# Mutating an antibody Fv against a dihydroneopterin aldolase/epimerase domain

Our target was a dihydroneopterin aldolase/epimerase domain-containing protein from Fastidiosibacteraceae: MYKLKLTEVILDVYLGVYDFEQEQLQQVKLDLIISYHKAPVGCVSDDLNETICYASINELLLKTARQKRYQLIEHLAQSLLDVLKEMLEAYKVDIYLELHKKPPLDNVALASFCVEYVCAR

The starting Fv, with its heavy (H:) and light (L:) chains each numbered sequentially, was: VH: EVQLVESGAEVKKPGSSVKVSCKASGDRFRLYVISWVRQAPGQGLEWMGGIFPLIDDTNYAQKFQGRVTITADESTSTAYMELSSLRSEDTAVYYCARRPFLGIFVDGTEDEVYVWGQGTTVTVSS VL: QSALTQPASVSGSLGQSVTISCTGSSSNGKELELVSWYQQHPGKAPNLMIYDNKRASGVSNRFSGSKSGNTASLTISGLQAEDEADYYCSSEEGPNVQVFGGGTKLTVL

The two are predicted to dock like this:
Amino acid sequence: MYKLKLTEVILDVYLGVYDFEQEQLQQVKLDLIISYHKAPVGCVSDDLNETICYASINELLLKTARQKRYQLIEHLAQSLLDVLKEMLEAYKVDIYLELHKKPPLDNVALASFCVEYVCAR
Amino acid sequence: EVQLVESGAEVKKPGSSVKVSCKASGDRFRLYVISWVRQAPGQGLEWMGGIFPLIDDTNYAQKFQGRVTITADESTSTAYMELSSLRSEDTAVYYCARRPFLGIFVDGTEDEVYVWGQGTTVTVSS
Amino acid sequence: QSALTQPASVSGSLGQSVTISCTGSSSNGKELELVSWYQQHPGKAPNLMIYDNKRASGVSNRFSGSKSGNTASLTISGLQAEDEADYYCSSEEGPNVQVFGGGTKLTVL
């Protein structure tokens, strides 16, 4: 079982239902796990061009997060998942991501929303 | 065997606009970047801008900022480039070209991913 | 004022090898990203030869690309008459942002 993880990816987003949230960027942290159904070719060939480039995935996430304004963290999470699903279809991978934000609640350090895609065999 | 087919040649007067179309064959149009590149007579290739329809990401070269508009219609698999306020130095061949977003291949081989249109000649004269 | 600098022309005799350089700005210390090489014969659209140091399918193994830091190179060995064309390098300066070199005219003597 082979996994690519990106941990604590910082996304600057307009996120929320209040006017102030839509006028000011806030940081949301993302954890991403890409699980391969087959050993990625890079495990055998040591060829970067034959594996999923994490730098390219990072830039795709950043661009997607900045391309529109989001009201719900659920919609942001699903939008990121949908973009990854389409771009990575040929790689036959499962995708798990979590978004983390600081909620406006004094007694809560972190609120998180998780989504997953399991590639059909 | 993917092809990009551009609209036909145009003759335009200074100050007018031109809109060139670029129709892609095949599927998954939204998963590729469509770039617009022009070449004036006897000159090199000049990137004008590009669009990545999946996330509606559009970028323009600074030289063309304010004069160029690039759009895509996913229902017809067609990209458009409109250049306004035409001048004689805008006389060129205008190419559309398809390429992967940041080297991410969505369909097998690279030669099915990197594709050029045949070019559209735009002549600006009075 | 291309962001990528290529020699205006290079020449070589049949059977020889030539190398065409493509150099980005060194002022920012940034390495070239996702370098591609295109061949263009007169009156035709450009053709992809090299993408990210890999030869495109159907391209002769006489063509090879390499990159070191902010310089990329296209090498053509065993020059043939049909190699006479213009050659352009291109790199990615950001997601969906491309730059081209000024082009190099290859003359086969």

Every structure and binding outcome here was predicted by computation, and none was measured.

## 1. L:Gly94 and L:Pro95

With proline in place of L:Gly94 and serine in place of L:Pro95, the predicted hold on the target was firmer than the starting design's. In CDR-L3, L:Pro95 had rested against target Glu59 and Lys63. Now L:Ser95 made a backbone hydrogen bond to Lys63, L:Pro94 grazed both residues, and H:Phe101 also reached Lys63. Moving the proline may have reshaped the loop, though neither mutation could take the credit alone. This variant became the current lead.

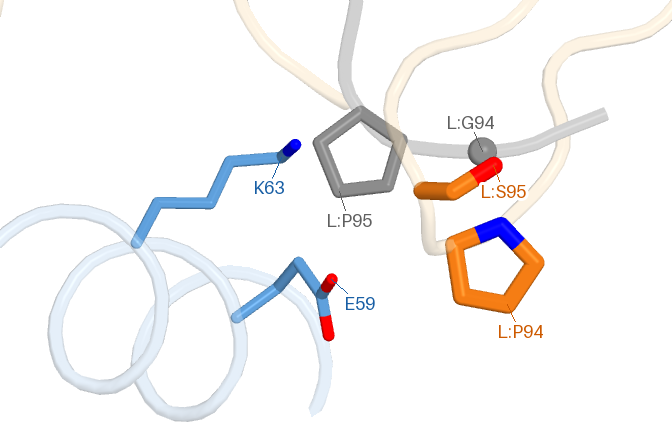
Proline in place of L:Gly94 and serine in place of L:Pro95 near target Glu59 and Lys63, with old side chains gray, new ones orange and target residues blue. Each close-up shows one of several predicted models, with close polar atoms joined by dashes; some don't hold up in repeat predictions, and the text doesn't count them.

## 2. H:Val106

Proline in place of H:Val106 seemed to leave predicted affinity higher. This CDR-H3 valine had leaned on target Met87, whereas proline only brushed Met87 and Ala90. The gains lay elsewhere: H:Phe105 made a backbone hydrogen bond to target Tyr91, H:Arg30 settled against target Glu86, and L:Lys54 formed a salt bridge with target Asp47. Proline restricts the backbone, so it perhaps steadied a useful loop shape. The mutation was carried forward.

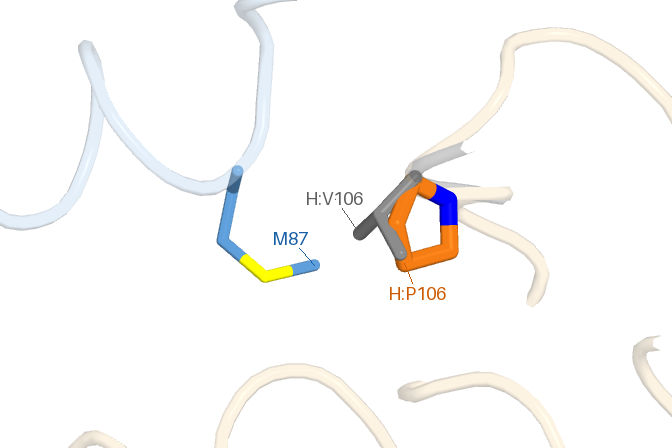
Proline in place of H:Val106, beside target Met87.

## 3. H:Asp56

In the variant with tyrosine in place of H:Asp56, the modelled interaction was about preserved. Either residue at this CDR-H2 position only skimmed target Gln67, so the ring apparently found little to grip. Light-chain contacts with target Asn49 and Glu50 dropped away, and the current lead stayed as it was.

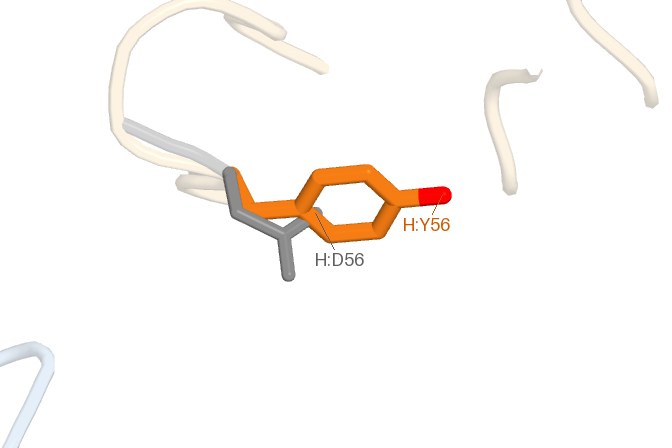
Tyrosine in place of H:Asp56, with no target residue close enough to draw.

## 4. H:Asp57 and H:Leu102

Tyrosines in place of H:Asp57 and H:Leu102 roughly matched the current lead in predicted binding. H:Tyr57 gave up a salt bridge to target Lys63 and lay against Lys63 and Gln67. H:Tyr102 kept leucine's contacts with target Ser56 and Glu59 and added Ala55. The extra packing may have offset the loss of that bridge and of light-chain contacts with target Asn49 and Glu50. Neither mutation was kept.

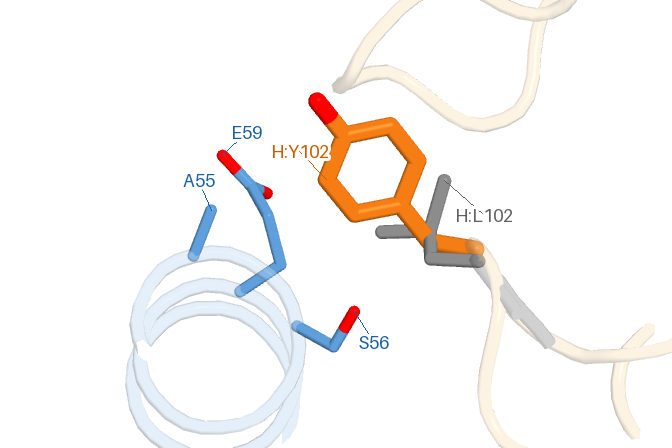
Tyrosine in place of H:Leu102, near target Ala55, Ser56 and Glu59.

## 5. H:Asp57 and L:Ser95

With asparagine in place of H:Asp57 and tryptophan in place of L:Ser95, the predicted hold was far looser than the current lead's. Both original residues had engaged target Lys63, through a salt bridge and a backbone hydrogen bond respectively. The variant could not be placed reliably on the target, so lost charge and crowding remained only possible explanations. It was dropped.

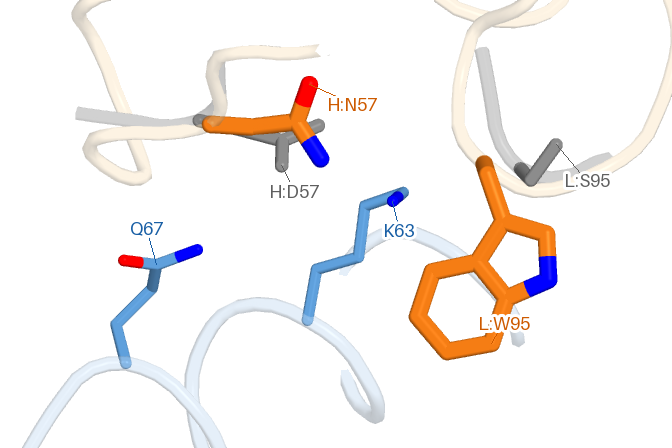
Asparagine in place of H:Asp57 and tryptophan in place of L:Ser95, laid onto the earlier pose near target Lys63 and Gln67.

## 6. H:Ile55

Tryptophan in place of H:Ile55 appeared to leave computed affinity lower. Isoleucine had sat against target Lys63 and Val83. Tryptophan reached target Thr64, Gln67, Lys68, Ser79 and Val83, but with the antibody bound in a different pose. The ring was probably too large for the original fit, and touching more residues did not compensate. Isoleucine stayed.

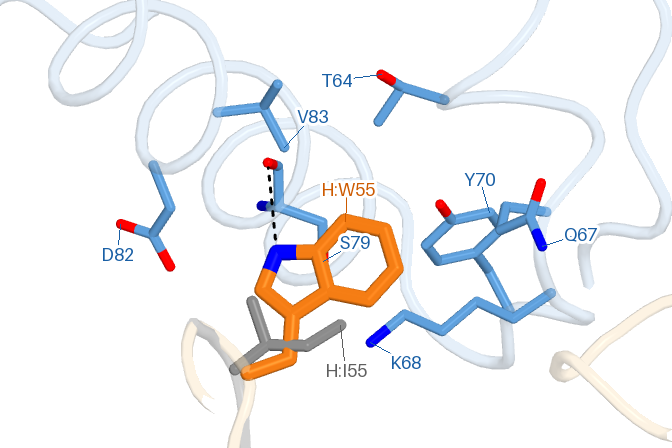
Tryptophan in place of H:Ile55 near target Thr64, Gln67, Lys68, Ser79 and Val83, with the old binder laid onto the new pose.

## 7. H:Phe101 and H:Leu102

In the variant with tryptophan in place of H:Phe101 and lysine in place of H:Leu102, the predicted interaction was weakened. Tryptophan retained contact with target Glu59, Leu60 and Lys63, adding Met87 and a hydrogen bond to the Ser56 backbone. Lysine kept leucine's backbone bond to target Ser56 but lost its packing against Ser56 and Glu59. L:Ser95 also lost its bond to target Lys63. Either mutation could have been responsible, and both were discarded.

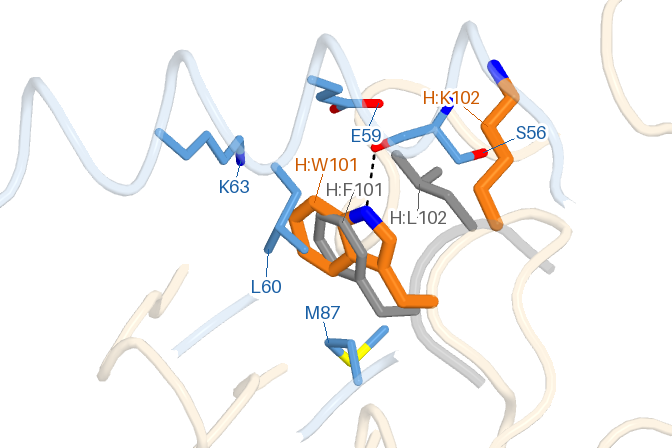
Tryptophan in place of H:Phe101 and lysine in place of H:Leu102, near target Ser56, Glu59, Leu60, Lys63 and Met87.

## 8. L:Lys54

Serine in place of L:Lys54 stood about level with the current lead in modelled binding. The CDR-L2 lysine had formed salt bridges with target Asp47 and Glu50 and touched Asn49, while serine made no lasting contact. Perhaps those bridges were worth little because water competes well for exposed charges. The current lead kept its lysine.

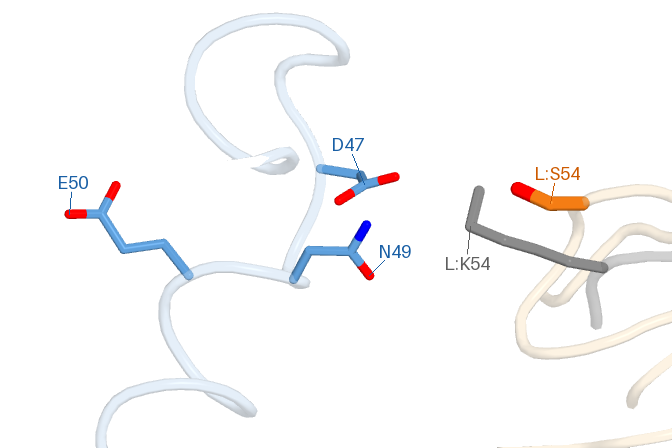
Serine in place of L:Lys54, near target Asp47, Asn49 and Glu50.

## 9. H:Phe101 and H:Ile104

With lysine in place of H:Phe101 and valine in place of H:Ile104, the computed hold was much looser than the current lead's. Phenylalanine had covered target Glu59, Leu60 and Lys63, and isoleucine had met target Ser56 and Met87. No dependable pose emerged for the variant. Adding a charge while trimming a neighbor plausibly disrupted hydrophobic packing, and the pair was set aside.

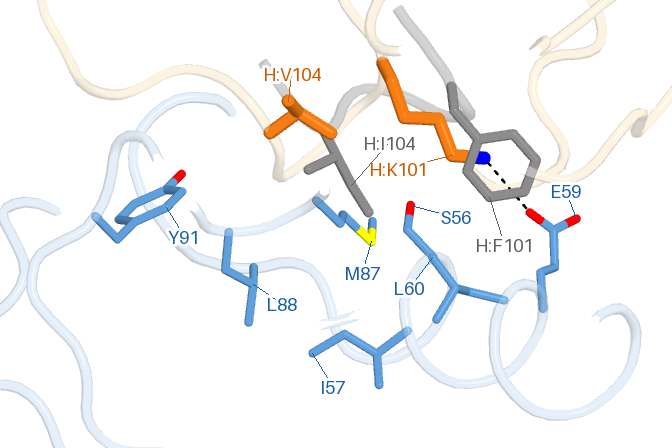
Lysine in place of H:Phe101 and valine in place of H:Ile104, near target Ser56, Glu59, Leu60 and Met87.

## 10. H:Asp57 and L:Ser95

Lysine in place of H:Asp57, together with tryptophan in place of L:Ser95, seemed to leave expected affinity far lower. Once more there was no reliable pose, where the original residues had both held target Lys63. The new lysine might have repelled Lys63, but variant 5 shared the tryptophan, so bulk alone might have explained both results. Neither mutation went forward.

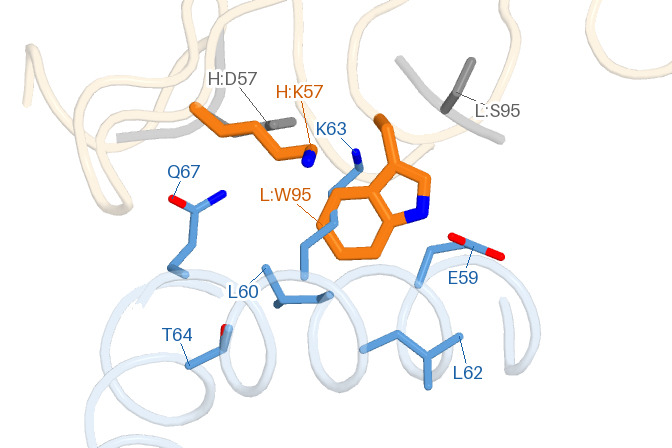
Lysine in place of H:Asp57 and tryptophan in place of L:Ser95, laid onto the earlier pose near target Glu59, Lys63 and Gln67.

## 11. H:Arg28 and H:Leu102

In the variant with lysine in place of H:Arg28 and glycine in place of H:Leu102, the modelled interaction was strengthened. In CDR-H1, arginine no longer had a steady partner, and lysine restored the starting design's salt bridge to target Glu89. Glycine surrendered most of leucine's contact, but H:Gly103 took over the backbone bond to target Ser56. H:Ile55 and H:Asp56 also gained backbone bonds to target Gln67. The bridge, a more pliable loop, or both may have helped. This variant became the current lead.

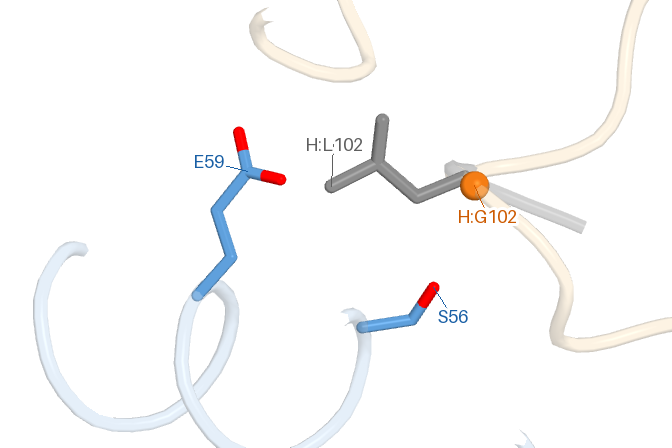
Glycine in place of H:Leu102, near target Ser56 and Glu59.

## 12. H:Arg99 and H:Thr109

Histidine in place of H:Arg99 and serine in place of H:Thr109 were predicted to bind about as well as the current lead. Neither CDR-H3 position made steady contact before or after, which was consistent with that result, although H:Ile55 lost its bond to target Gln67. The pair was not adopted.

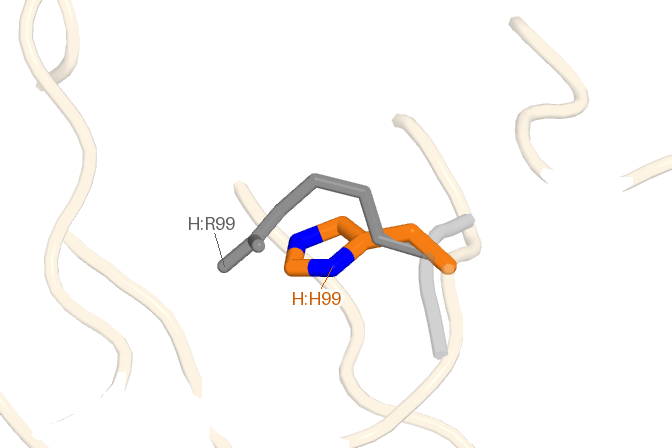
Histidine in place of H:Arg99, with no target residue near enough to show.

## 13. H:Pro106 and L:Asp52

With arginine in place of H:Pro106 and glutamine in place of L:Asp52, the predicted hold was looser than the current lead's. Both old residues had made only glancing contact. Arginine now bonded to the backbone of target Glu86 and paired with Glu89, and glutamine made a backbone bond to target Asn49. However, H:Phe101 lost its packing against target Lys63, as did H:Ile104 against target Ile57. Removing the proline may have unsettled CDR-H3, though the paired mutation left that uncertain. Both were dropped.

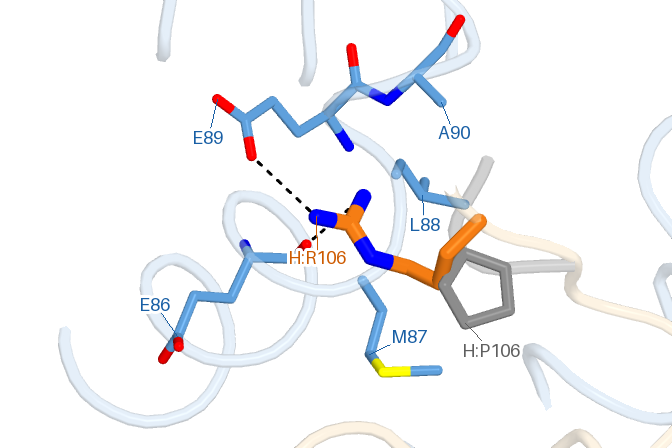
Arginine in place of H:Pro106, beside target Glu86 through Ala90.

## 14. H:Ile55 and H:Gly102

Aspartate in place of H:Ile55, with asparagine in place of H:Gly102, appeared to leave modelled affinity far lower. Aspartate gained a salt bridge to target Lys63 but lost isoleucine's contacts with Leu60 and Val83. Asparagine hydrogen-bonded to target Ser56 and Glu59, where glycine had merely grazed Ser56. The pose shifted, and H:Phe52 and H:Leu54 came off target Met87. The new polar bonds apparently could not replace the hydrophobic fit, and the current lead stood.

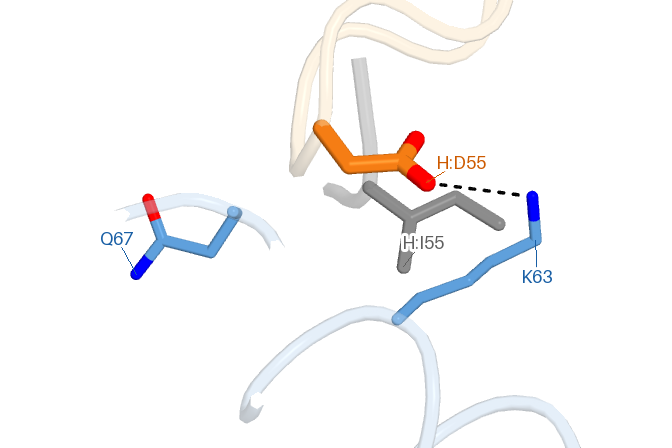
Aspartate in place of H:Ile55 near target Lys63 and Gln67, with the old binder laid onto the new pose.

## What the predictions favored

Variant 11, which also carried the mutations of variants 1 and 2, was the best design and was predicted to bind far better than the start: VH: EVQLVESGAEVKKPGSSVKVSCKASGDKFRLYVISWVRQAPGQGLEWMGGIFPLIDDTNYAQKFQGRVTITADESTSTAYMELSSLRSEDTAVYYCARRPFGGIFPDGTEDEVYVWGQGTTVTVSS VL: QSALTQPASVSGSLGQSVTISCTGSSSNGKELELVSWYQQHPGKAPNLMIYDNKRASGVSNRFSGSKSGNTASLTISGLQAEDEADYYCSSEEPSNVQVFGGGTKLTVL

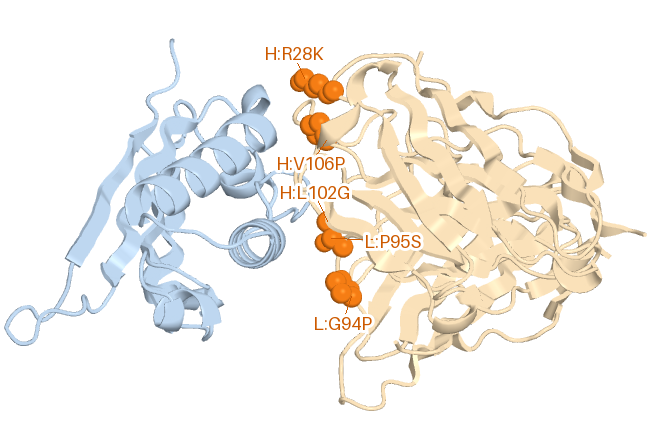
The final complex, with the target pale blue, the binder pale orange and side chains that differ from the start as orange spheres.

So what did this target want? The predictions favored hydrophobic side chains against its helices: H:Leu31, H:Phe52, H:Leu54 and H:Ile104 around target Met87, H:Phe101 on target Leu60, and the medium-sized H:Ile55 against target Leu60 and Val83. Around them, positive H:Lys28 and H:Arg30 met target Glu89 and Glu86, and negative H:Asp57 met target Lys63, although that bridge could be traded for packing.

They also favored compact loop residues that accompanied new backbone hydrogen bonds. H:Pro106 helped on its own, while L:Pro94, L:Ser95 and H:Gly102 arrived in paired mutations.

They disfavored tryptophan at H:55 and, on the weaker evidence of pairs, charge at H:55 or H:101, bulk at L:95 and arginine at H:106. Extra contacts brought no predicted gain when the central packing was disturbed.